Sequence changes in a minibinder against a phage head closure protein

The starting design is a helical minibinder of 77 residues, and it has no reliably predicted position on its target, a phage head closure protein. All the structures and outcomes here come from computation, not from measurement.

Target sequence: MKIKPIGLFNRRLEAQNLTRTRNDSGGFDETWDTIYTTWAYVGPVRSWRQLQQLQNVQTNSYEVQIRYSPSHEVNKDIRFLYEGKVLILNSREEVTEGRKRFIVMTLIEQV

Starting binder sequence: GEDEIILYFDRLYQEADNASRKGQLRMVDKAAKRFGVSKKDAEKAKKEIRKAKPLYERMAALMNLYDIALEVLEANQ

Predicted complex (target, then binder):
Amino acid sequence: MKIKPIGLFNRRLEAQNLTRTRNDSGGFDETWDTIYTTWAYVGPVRSWRQLQQLQNVQTNSYEVQIRYSPSHEVNKDIRFLYEGKVLILNSREEVTEGRKRFIVMTLIEQV
Amino acid sequence: GEDEIILYFDRLYQEADNASRKGQLRMVDKAAKRFGVSKKDAEKAKKEIRKAKPLYERMAALMNLYDIALEVLEANQ
């Protein structure tokens, strides 16, 4: 897995966490609240291994790279908004290139 | 150290997203002074910010400054 040149981190991602709020009808409203936005590389899934893991998925998948941020975690309960699409975290890996740290993810479009 | 540079530039990126071009030029000078980036390299980054039209190109110039700060750290070790 290769980190893309920084000039290709030209797409905007919005990271969201789920919030549940009691409603007046006795149930819960679920809202996704933005916790941060970031610049990212967004491209097609390219590796043979990643494609095998996605064979049973009937939605678009993306390779996404962002800079590591100590103030912004990427946990398993996160989702991303990208160009009007909701993307669900499938996998993530921290990758170091020299002294620079990045998060490389596979995101799956939710239909 | 390396952790200090990472934390400083993480905050700088968040601030630069909402800063004017003039604010971003000031951010280059402050970061360069703090991490020992040469005046030549700082002026190069500022030239890139002045000529860049979209925000992501200005952000890329700030990321190049981060790379230079890391190189300065490596040269001092």

Each trial makes one substitution in the baseline, meaning the best design so far, and is judged against it.

The first trial is D17I, in binder helix 1, and it is predicted to destabilize binding. A carboxylate gives way to a branched hydrocarbon. Neither version settles on the target, so there are no contacts to explain the loss, and Asp17 stays.

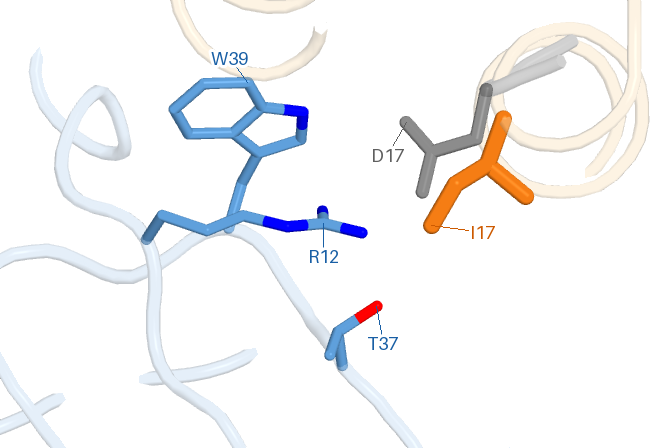
D17I near target Arg12, Thr37 and Trp39, with the old side chain in gray, the new one in orange and target residues in blue. In every panel, a dashed line is a polar contact in that particular model; the discussion ignores those that don't recur across predictions.

Next is Y56K, in helix 4, and the expectation is that it weakens binding. An aromatic ring becomes a long, flexible, positively charged side chain. The placement is uncertain both before and after, which leaves the cause open. The baseline keeps Tyr56.

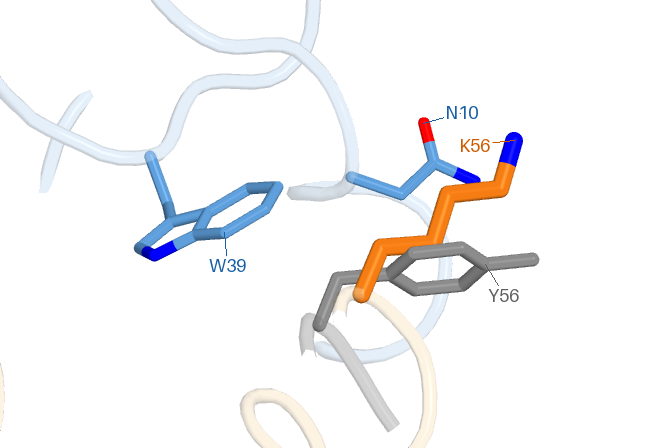
Y56K with target Asn10 and Trp39.

Against the baseline, D10W in helix 1 is predicted to lose on binding. Tryptophan offers much more surface to bury than aspartate, but it needs room and gives up the charge. Without a dependable pose I can't say which matters, and the substitution is dropped.

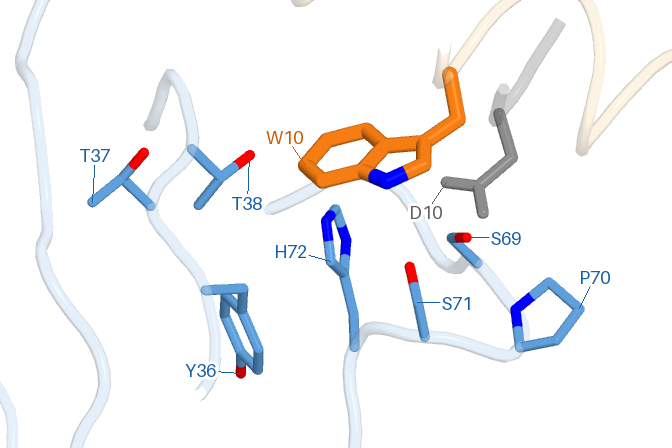
D10W with target Tyr36 to Thr38 and Ser69 to His72.

Y13E, also in helix 1, leaves predicted binding to the target about as it is. Trading the ring for an acid still gives no trustworthy complex, so the starting design remains the baseline.

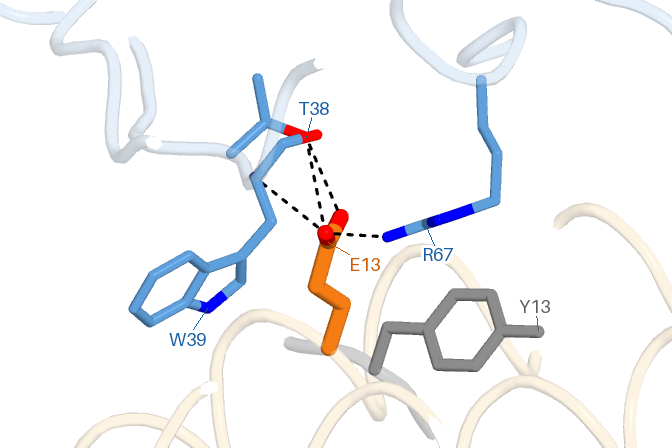
Y13E with target Thr38, Trp39 and Arg67.

The computed verdict on Y56L is reduced binding. Leucine keeps hydrophobic bulk at this helix 4 position while shedding the ring and hydroxyl. Again there are no reliable contacts to interpret, and like lysine it is set aside.

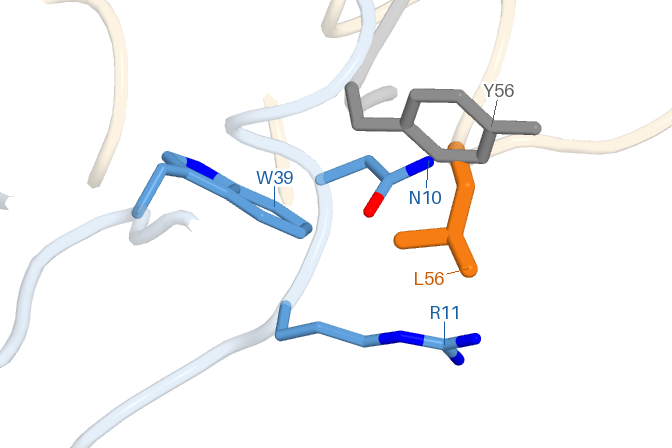
Y56L with target Asn10, Arg11 and Trp39.

Y66L, further along helix 4, is modelled as stabilizing for binding and becomes the baseline. The binder now takes a definite position, although Leu66 itself only grazes target Arg67. So light a contact hardly explains the gain. One possibility is that the smaller side chain, which also suits a helix well, lets its neighbours settle against the target.

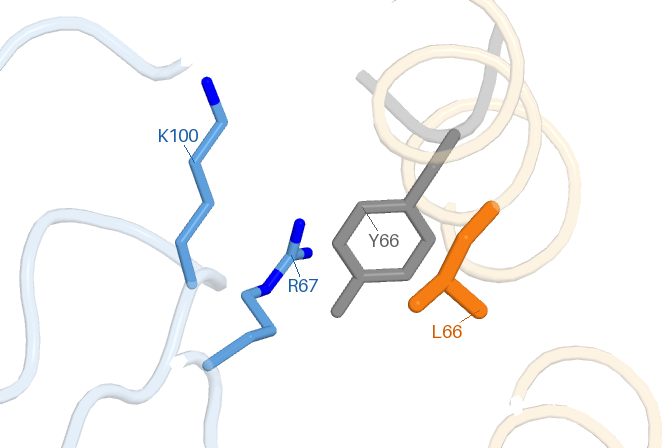
Y66L with target Arg67 and Lys100.

For D3Y, the prediction is weaker binding. In the baseline, binder Asp3 sits near the start of helix 1 and rests against target Pro70. Aromatic rings often stack well on proline, but with tyrosine here the complex loses its defined pose. The ring may be too large, or the helix may miss an acid near its amino end, where negative charge is generally favorable. Asp3 is retained.

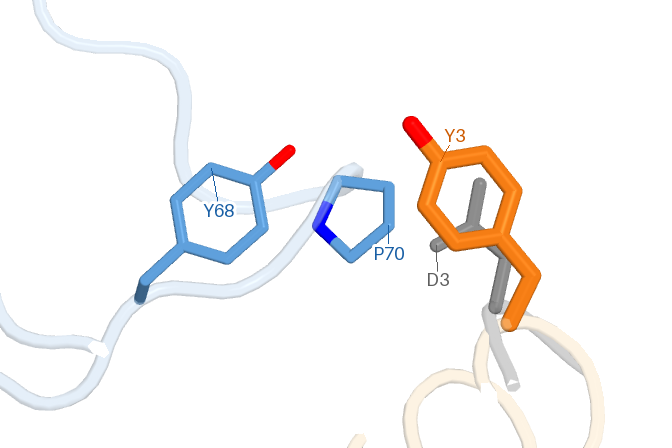
D3Y with target Tyr68 and Pro70.

Compared with the baseline, D17L is expected to lose on binding. Binder Asp17 forms a salt bridge with target Arg12 and a hydrogen bond to target Trp39. A leucine side chain can make neither, and the variant cannot be placed with confidence. Together with the isoleucine result, this suggests that a hydrocarbon is a poor replacement for the acid, so Asp17 stays.

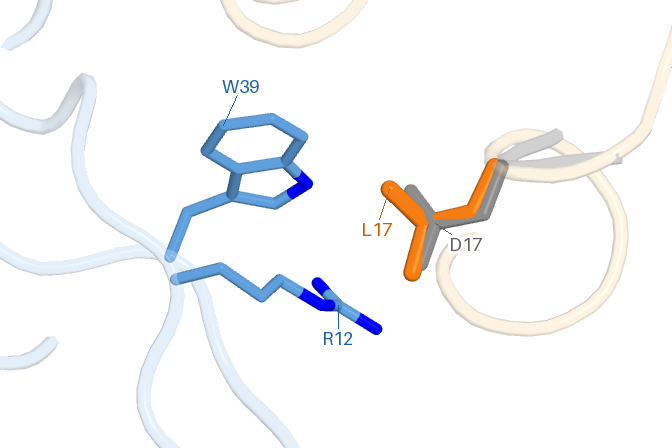
D17L laid onto the earlier design's pose, with target Arg12 and Trp39.

M63R in the binder greatly weakens predicted binding to the target. Met63, in helix 4, lies against target Ile6 and Trp39, whereas the arginine variant has no settled position. My inference is that this nonpolar patch suits a flexible hydrophobic side chain and penalizes a buried charge, particularly with target Arg67 nearby. The baseline keeps methionine.

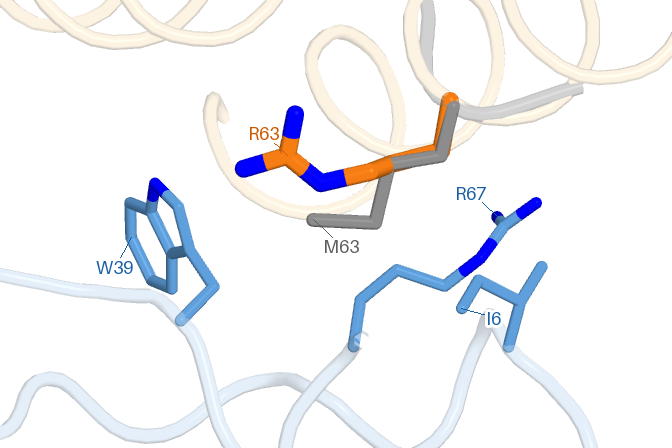
M63R laid onto the earlier design's pose, with target Ile6, Trp39 and Arg67.

The predicted verdict on L55I is essentially unchanged binding. Both isomers pack against target Trp39 from helix 4, so the position seems tolerant of where the side chain branches. Elsewhere, binder Glu71 loses its contact with target Arg99, at no evident net cost. With nothing gained, Leu55 stays.

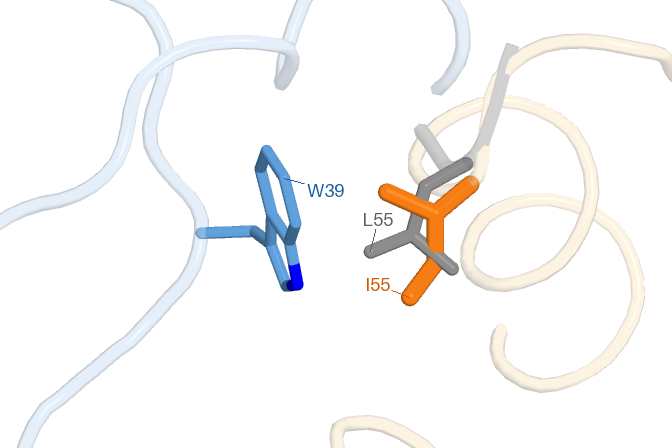
L55I with target Trp39.

Y56S is computed to stabilize binding and is carried forward. Serine touches the same target residues that tyrosine does, Asn10 and Trp39, so no new partner accounts for the improvement. A small side chain may simply fit better here. That would agree with the losses for the larger lysine and leucine, although those trials use a baseline without Leu66.

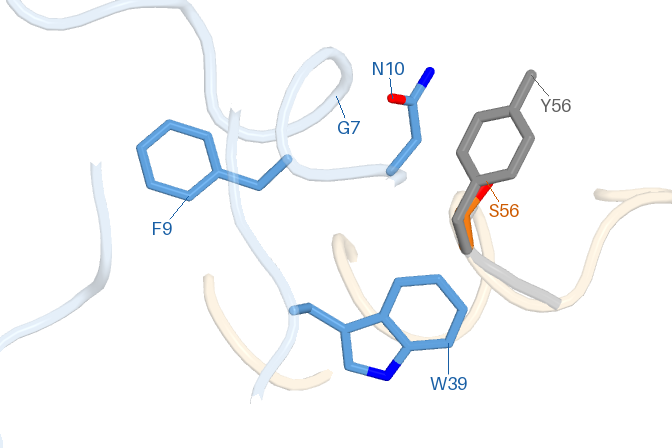
Y56S with target Gly7, Phe9, Asn10 and Trp39.

The expectation for A60I is weaker binding. Binder Ala60, in helix 4, sits against target Ile6, while isoleucine meets target Gly7 instead. Over in helix 1, the binder's own Ile6 also loses contact with target Tyr68. The extra bulk plausibly nudges the binder out of a close fit, with effects beyond the substituted site. Alanine is kept.

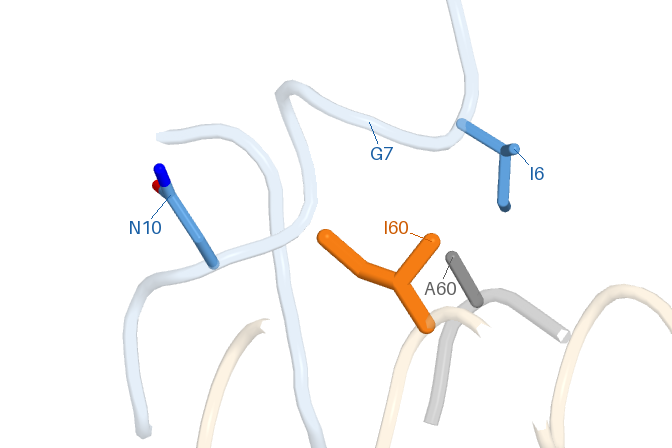
A60I with target Ile6, Gly7 and Asn10.

Against the baseline, R58V is predicted to win on binding, and it is adopted. Neither arginine nor valine makes a lasting target contact from this helix 4 position. Target Trp39 actually loses its hydrogen bond with binder Asp17 and its packing with binder Met63, so the contacts don't explain the result. Removing positive charge might help against an arginine-rich site, but that is speculation.

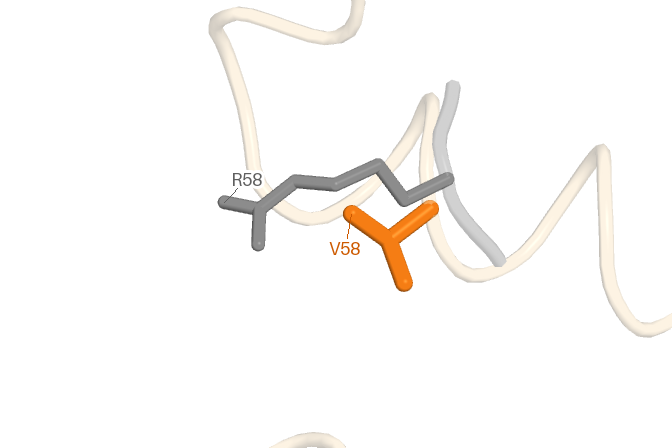
R58V, with no target residue close enough to be drawn.

D17E in the binder leaves modelled binding much as it is. Glutamate preserves the salt bridge with target Arg12 and, with its longer reach, regains the hydrogen bond to target Trp39. The added bond brings no clear benefit, and Asp17 stays. Since the two acids perform alike and both hydrophobic replacements lose, the charge looks like the useful feature.

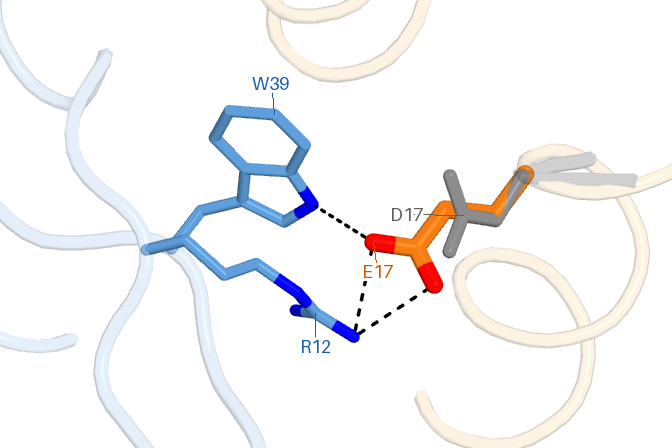
D17E with target Arg12 and Trp39.

The computed verdict on Y13K is improved binding, so Lys13 joins the baseline. Neither side chain holds a steady contact with the target, which leaves no direct explanation. Lysine might suit the surface of helix 1 by pairing with nearby binder acids. Glutamate is neutral here on the starting design, so removing the ring may not be enough by itself.

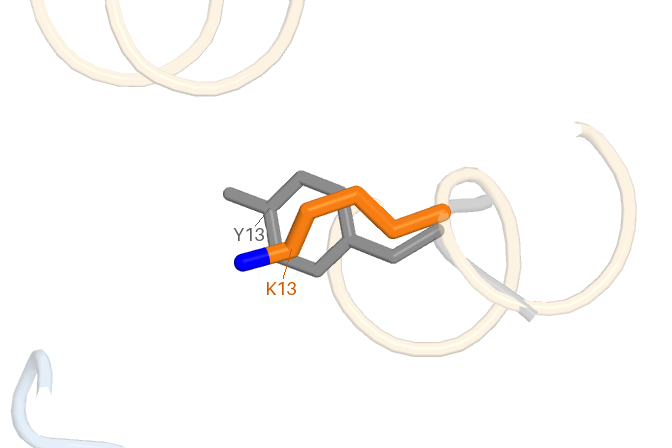
Y13K, with no target residue near enough to be shown.

L55R is predicted to be strongly destabilizing for binding and is rejected. Arginine still lies against target Trp39, as leucine does, so keeping a contact says little about its quality. Arginine can interact well with aromatic rings, but here it probably pays for shedding water and for bringing positive charge near target Arg12. The tolerance for isoleucine fits that reading.

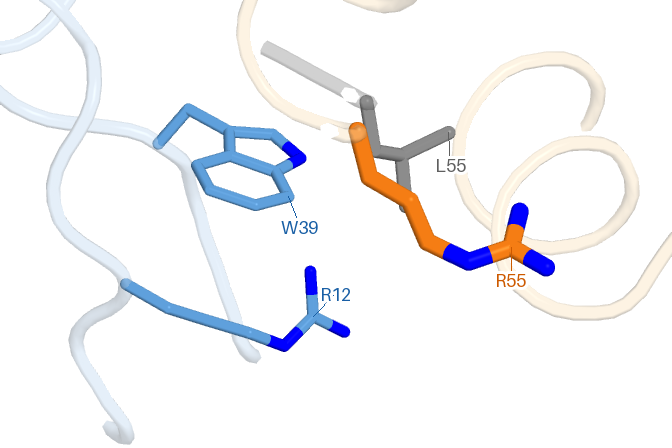
L55R with target Arg12 and Trp39.

The best design overall carries Y13K, Y56S, R58V and Y66L. Its predicted binding is far better than that of the starting design, and its interface is modelled with confidence.

Final binder sequence: GEDEIILYFDRLKQEADNASRKGQLRMVDKAAKRFGVSKKDAEKAKKEIRKAKPLSEVMAALMNLLDIALEVLEANQ

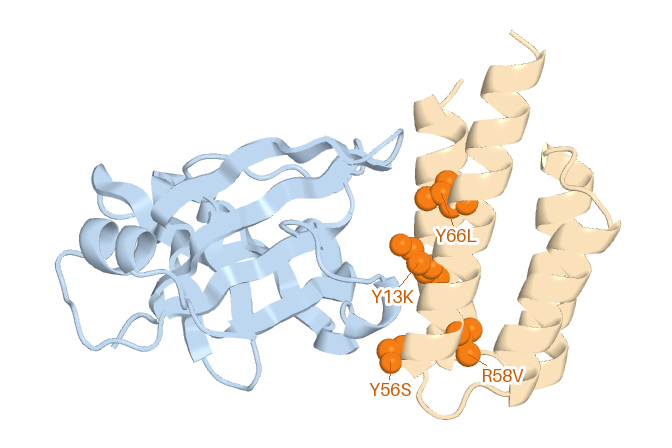
The whole final complex, with the target in pale blue, the binder in pale orange and the side chains that differ from the start as orange spheres.

For this target, the predictions favor a close-fitting nonpolar patch on helix 4. Binder Leu55 and Met59 cover target Trp39, and binder Met63 rests on target Ile6 and Arg67. Small side chains are preferred alongside them, with binder Ser56 against target Asn10 and Trp39, and alanine at binder position 60. Helix 1 adds a second patch, where binder Asp3, Ile6 and Leu7 gather around target Pro70 and its loop, and binder Asp10 hydrogen bonds to target Ser69 and Ser71.

The favored design also meets the target's basic residues with acids. Binder position 17 pairs with target Arg12 as either aspartate or glutamate. Binder Asp67 forms salt bridges with target Arg67 and Lys100, while target Arg99 pairs with binder Glu74 and touches binder Glu71, though no trial varies those three acids. Leucine at binder position 66, valine at 58 and lysine at 13 are favored despite little or no direct contact.

Above all, the predictions argue against arginine at binder positions 55 and 63. They also disfavor bulky side chains at 56 and 60, hydrophobic replacements for the acid at 17, and large aromatics in place of the aspartates at 3 and 10.